A tryptophan on a beta strand, with leucines and charged side chains nearby, marks the site studied here on a thioesterase domain-containing protein from Penicillium. The binder is a nanobody, numbered sequentially along its chain. Every structure and every effect on binding described here comes from computation, with no experiment behind it.

Target sequence: MMNSLLQGYRPTFKPHPLGREAESLLLLSPAQQMCYYNGKLFGGYIALLMDRIIADCCKPAVTAYLNTSYLQSVPPTAPILLRAWPDRVEGRKIFLKGSLQIPGKASQDWIEAVKTEALFIGPKDPE

Starting nanobody: QVQLQESGGGLVQPGGSLRLSCAASGRTGNIILRSWFRQAPGKEREFVAVARVANGETFYADSVQGRFTVSRDDAKNTVYLQMNSLKPEDTAVYYCAIMKELSPHTGKEYWGQGTQVTVSS

Predicted starting complex, target first:
């Protein structure tokens, strides 16, 4: 499978009333540090990471959409904290949120560099 | 709230070793990350190491990989940074930090005051 793209991705989970929350901390290997522009991690790769952390909240549901906002550039060498959680459930529709945080330069707090609002569709039949 | 105290900094020759300590006191619950950062004069603060509390994974900046090691003593609420094979470019103020999850999906970072490490011949 695509293990090289997800090297170091090791999500942990905690219970949520609508399912589970997922979290993974990731420091990219040189092979994963995909930049389209100097000093900025490739937005398509970021979307892949967001889809993966969000999917881990609701497997085996499948992605209907990912509405991703790129709020600040992500340096390819920064540690990234990926987090995802369910927002609401309407039948088979599972609405989720995701966050990618990086250490702040000017502030002491980690900042949200990317956020995603997503819709996943659960299986037609109960597991 | 939580308070962090670094110690163990000092002057050392190139090739030497130091062990930094970061003791946590006060409200130490809900910690999700434990980190080390450093800042040399005239430079931006840079990541050195981070550990996930949930599973014990540790990550290191490329510039220190193989030379620095994070360990912890949970009974003392203390994290250590063992620094071996020190180089002049490791000279910096070293800060420990933690991230606590204070409200859902929101982390708050707390920082120590820093400890100076100087590597020179």

Each design makes one edit to the reference, the best nanobody so far, and is compared with it. The starting sequence is the first reference.

The first design, A54H in CDR2, is far less likely to bind, by the model. The alanine only grazes the target's T12, and with histidine there the nanobody cannot be placed reliably. A bulky ring may not fit so close to the strand.

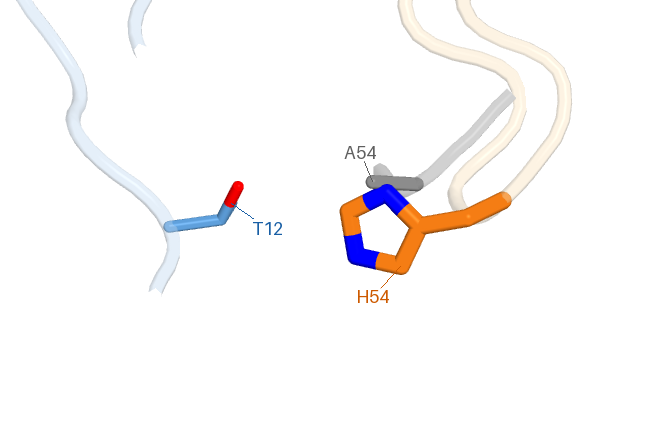
A54H beside the target's T12, with the old side chain gray, the new one orange and target residues blue. These views use one predicted model apiece and draw its polar contacts as dashes; a bond that most other predictions lack is treated as absent in the text.

Next door, N55P brings a large predicted loss. The asparagine rests against the target's T12, while the proline design has no dependable binding geometry. Proline removes the side-chain amide and restricts the backbone, either of which could disturb this CDR2 turn.

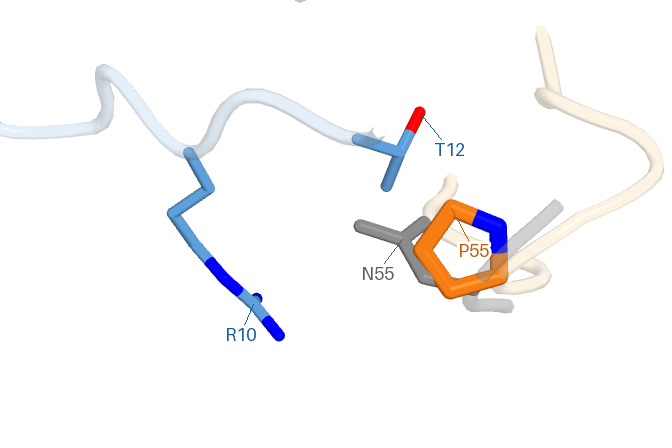
N55P with the target's R10 and T12.

N55S is also a large predicted loss, again leaving the placement uncertain. Serine is polar and lacks proline's rigidity, so backbone restriction cannot explain both results. The length and amide group that asparagine presents near the target's T12 may be what matters.

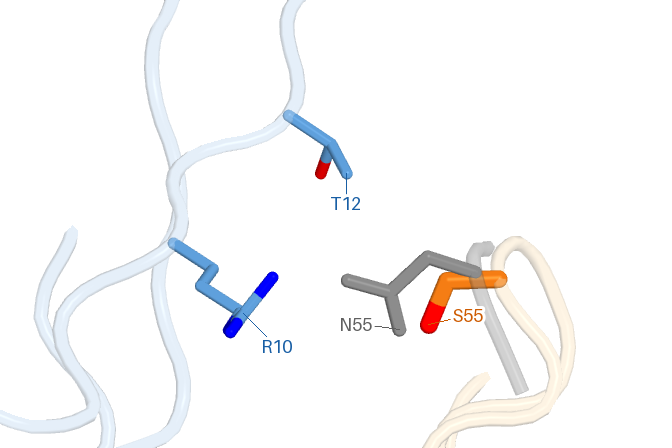
N55S alongside R10 and T12 of the target.

In CDR1, L33M makes the nanobody much less likely to bind, by the model. The leucine lies against the site's tryptophan, W110, and methionine yields no trustworthy complex. Both side chains are hydrophobic and similar in size, which suggests that leucine's branched shape counts.

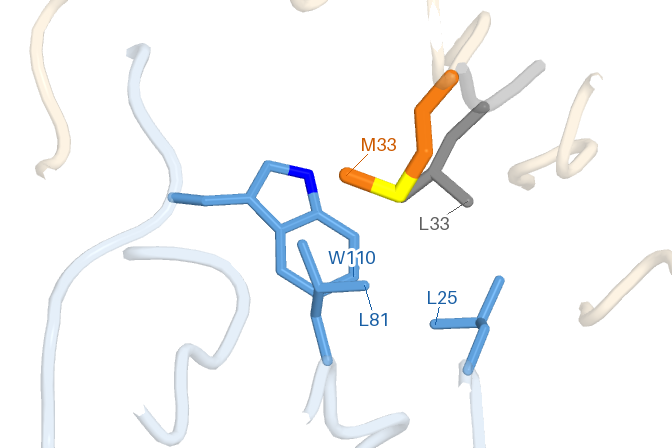
L33M with the target's L25, L81 and W110.

A large predicted loss follows E109I in CDR3. The glutamate lies along the target's W110 and hydrogen-bonds to it, while its backbone bonds to the target's D109. The isoleucine design finds no convincing fit. Its side chain cannot hydrogen-bond, and greasiness alone is apparently no substitute.

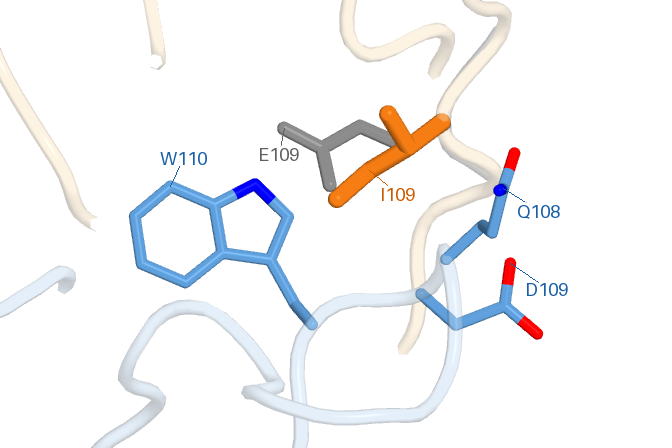
E109I near the target's Q108, D109 and W110.

K108S, also in CDR3, is less likely to bind, by the model. The lysine only brushes the target's D109, and serine makes no lasting contact. Such a faint touch explains little, though a positive charge near the aspartate may help at a distance.

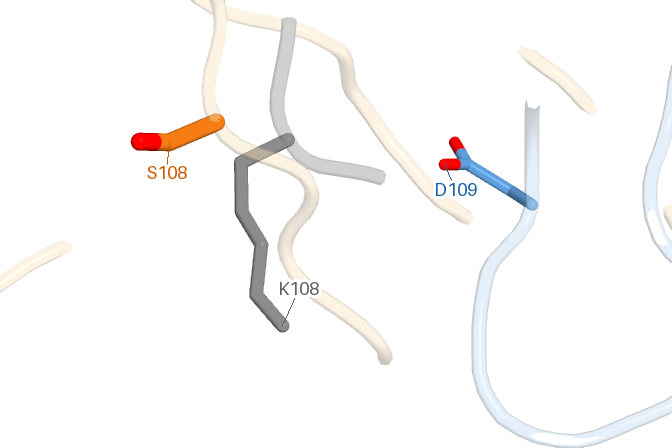
K108S and the target's D109.

Back in CDR2, R52H gives a large predicted gain. The arginine forms a salt bridge with the target's E23, hydrogen-bonds to T12 and to the backbone of R10 and E23, and leans on L25. Histidine gives up the salt bridge and backbone bonds, but keeps a hydrogen bond to E23 and nestles against T12, E23 and L25.

Elsewhere, the nanobody's L33 now reaches the target's L25 and L81, and its V50 meets the target's P79. The compact ring probably lets the hydrophobic surfaces settle closer together, which can be worth more than an exposed salt bridge. This design becomes the reference, and later edits are made on top of R52H.

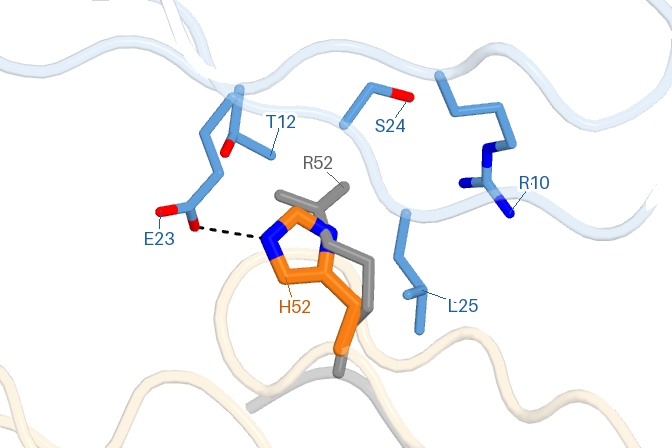
R52H among the target's R10, T12, E23, S24 and L25.

With T106G in CDR3, the predicted loss is large. Threonine only skims the target's R83, and glycine skims R83 and Q101, so little changes locally. However, the nanobody's H52 loses its close fit with the target's T12, and its H105 lets go of the target's E21. Glycine's flexibility may loosen a loop that positions other residues.

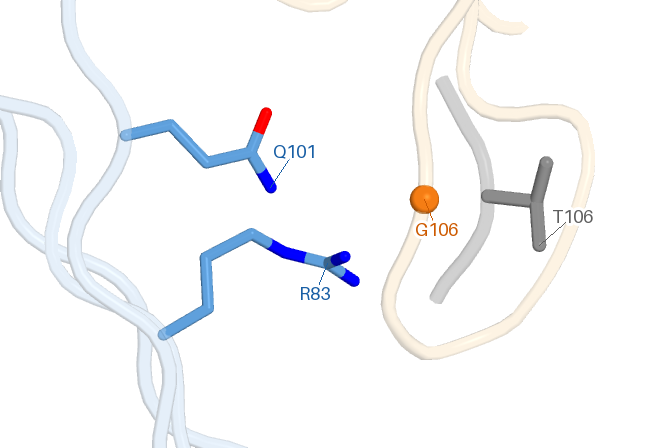
T106G next to the target's R83 and Q101.

The CDR3 edit M99L is much less likely to bind, by the model. Methionine touches both L81 and W110 of the target, whereas leucine keeps only W110. The nanobody's E109 gains contact with the target's D109, but its H52 again slips from the target's T12. A longer, unbranched chain seems necessary to span this hydrophobic patch.

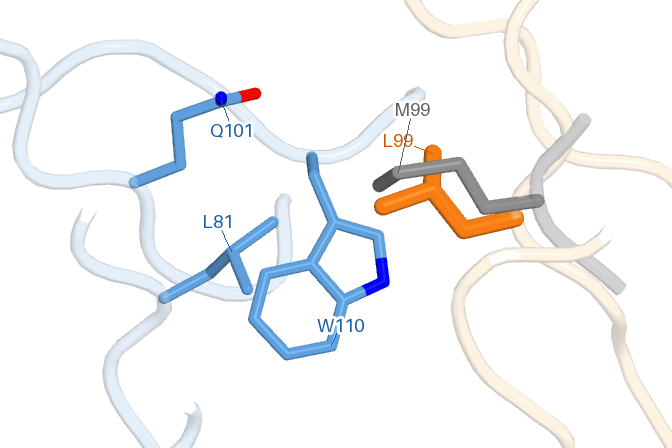
M99L with the target's L81, Q101 and W110.

E109N produces a large predicted loss. Asparagine still touches the target's W110, but its hydrogen bond goes to the target's D109, which it also presses against. The nanobody's V50 separates from the target's P79 and W110, and its H52 from T12. Since isoleucine also fares badly here, glutamate's combination of reach and a charged, hydrogen-bonding tip may be what suits the tryptophan.

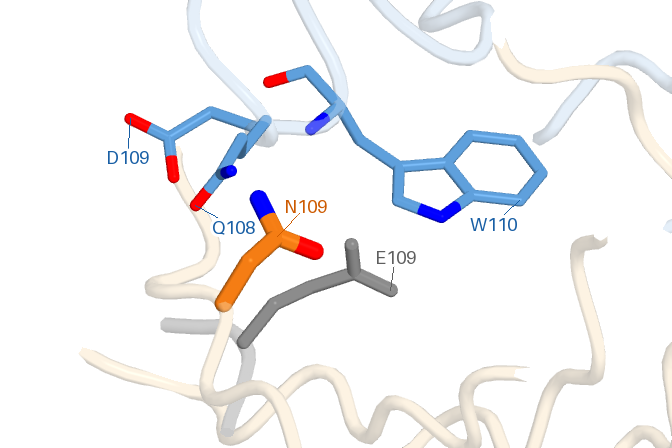
E109N beside Q108, D109 and W110 of the target.

F59Y in CDR2 leaves predicted binding essentially unchanged. Phenylalanine covers the target's L25, L26 and L27, and tyrosine still covers L25 and L27, while the nanobody's E109 picks up contact with the target's D109. The shared aromatic ring probably does the work, with no evident benefit from the hydroxyl. The reference keeps phenylalanine.

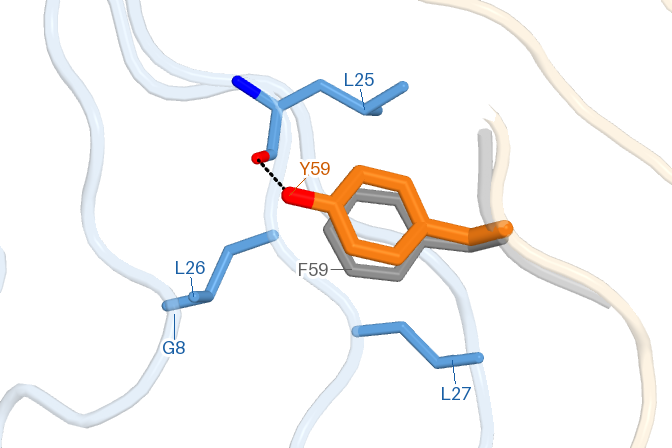
F59Y with the target's G8, L25, L26 and L27.

At the same position, F59E is far less likely to bind, by the model. The ring that covered the target's three consecutive leucines is gone, and no reliable complex emerges. A carboxylate gives up favorable contact with water when buried, and leucine side chains offer it nothing in return.

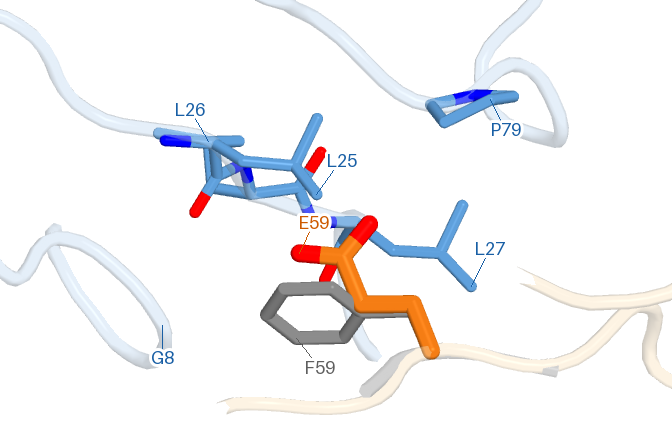
F59E laid onto the reference's pose, with the target's L25, L26, L27 and P79.

H105R in CDR3 amounts to no real predicted change. Histidine touches and hydrogen-bonds to the target's E21 and W85. Arginine stays against W85 but leaves E21, forming a salt bridge with the target's E112 and a backbone hydrogen bond to its Q101. The nanobody's S103 and P104 also gain backbone bonds to the target's R83. The new interactions seem only to balance the old ones, and the edit is not kept.

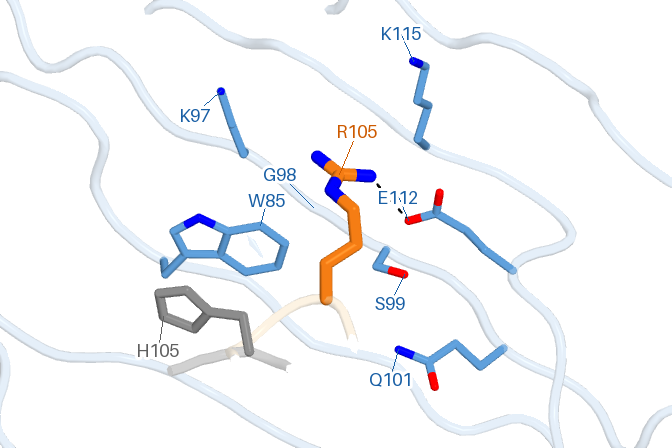
H105R with target residues including W85, Q101 and E112.

Returning to CDR1, L33A causes a large predicted loss. In the current reference, the leucine sits among the target's L25, L81 and W110, and with alanine the model cannot settle on a placement. A methyl group would probably leave a gap in this cluster.

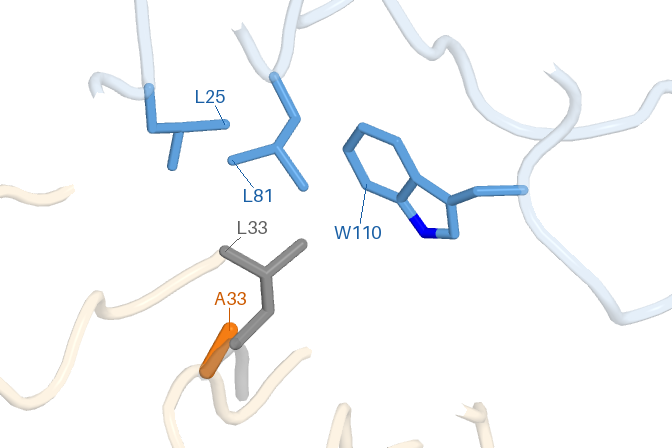
L33A laid onto the reference's pose, with the target's L25, L81 and W110.

L33V, too, is far less likely to bind, by the model, and gives no credible arrangement. Valine is branched but shorter, and may fall short of the same target residues. Taken with methionine and alanine, it suggests that this spot needs both the length and the shape of leucine.

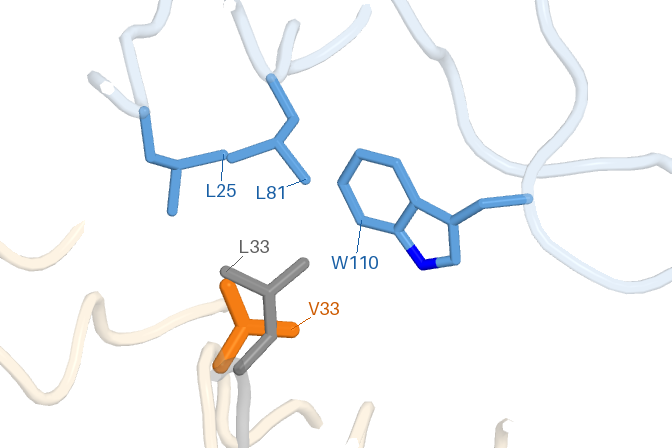
L33V amid the target's L25, L81 and W110.

For V50I in CDR2, the model shows neither a gain nor a loss. Both side chains contact the target's L25, P79 and W110. There appears to be room for an extra carbon, but it reaches no new partner, and valine stays in the reference.

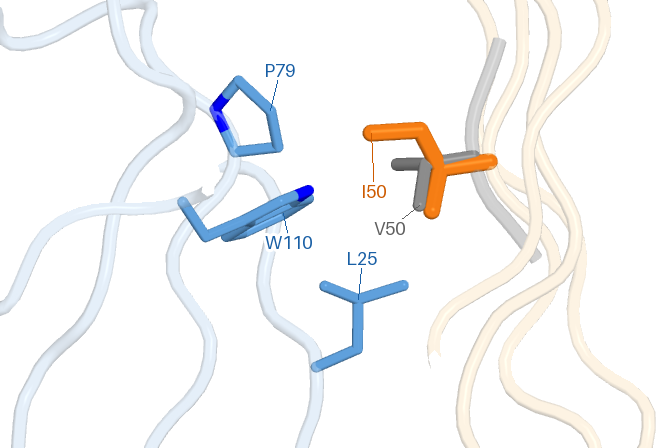
V50I with the target's L25, P79 and W110.

N55E results in a large predicted loss. In this reference, the asparagine hydrogen-bonds to the backbone of the target's R10 as well as touching T12, while the glutamate design cannot be positioned with any certainty. An arginine nearby does not guarantee a useful salt bridge. Like proline and serine, glutamate lacks the amide that seems to suit this turn.

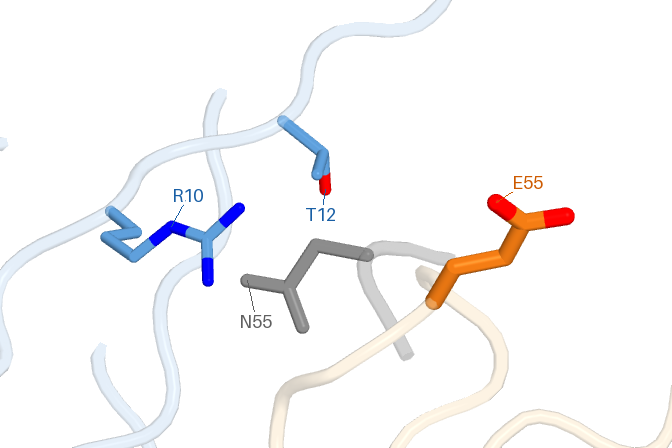
N55E laid onto the reference's pose, near the target's R10 and T12.

G107T in CDR3 is more likely to bind, by the model. Glycine scarcely reaches the target's R83, whereas threonine lies against it and hydrogen-bonds to the target's Q101. The nanobody also gains contacts from I32, F37 and P104 to the target's E23, W110 and H16, respectively.

In exchange, the nanobody's H105 leaves the target's E21, and its E109 loses a hydrogen bond to the target's W110, though the new complex has one to that residue's backbone. Threonine probably helps by filling space with a polar group, and may also steady the loop. This design becomes the reference.

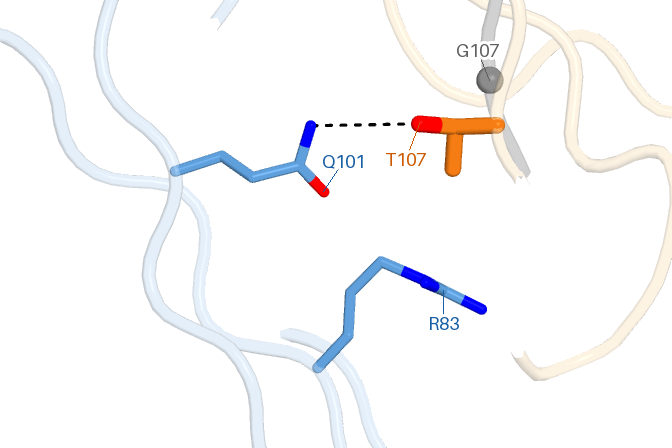
G107T with the target's R83 and Q101.

The best design overall carries R52H and G107T. By the model, it is far more likely to bind than the starting nanobody, and its interface is predicted with confidence.

Its sequence is: QVQLQESGGGLVQPGGSLRLSCAASGRTGNIILRSWFRQAPGKEREFVAVAHVANGETFYADSVQGRFTVSRDDAKNTVYLQMNSLKPEDTAVYYCAIMKELSPHTTKEYWGQGTQVTVSS

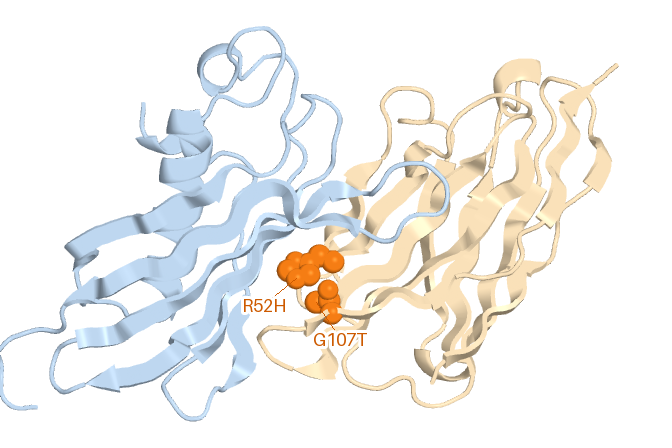
The whole final complex, with the target pale blue, the nanobody pale orange and the side chains that differ from the start as orange spheres.

The predictions favor a binder that closely fits the hydrophobic patch formed by the target's L25, L27, P79, L81 and W110. On the nanobody, that means leucine at 33, methionine at 99, valine or isoleucine at 50, and phenylalanine or tyrosine at 59, with the framework's F37 and F47 alongside. Shortening or reshaping L33 and M99 is disfavored, as is an acidic side chain at 59.

Around the patch, the predictions favor particular polar groups. CDR2 does best with histidine at 52 against the target's T12, E23 and L25, a small alanine at 54, and asparagine at 55. CDR3 does best with threonine at 107 facing the target's R83 and Q101, lysine at 108, and glutamate at 109 beside the target's W110, while 105 accepts histidine or arginine. Salt bridges from the nanobody's E57 to the target's R10, and from its E101 to the target's K14 and R83, are present but untested by any edit. The changes to avoid are bulk at 54, glycine at 106, and any loss of close fit for the sake of an extra charge pair.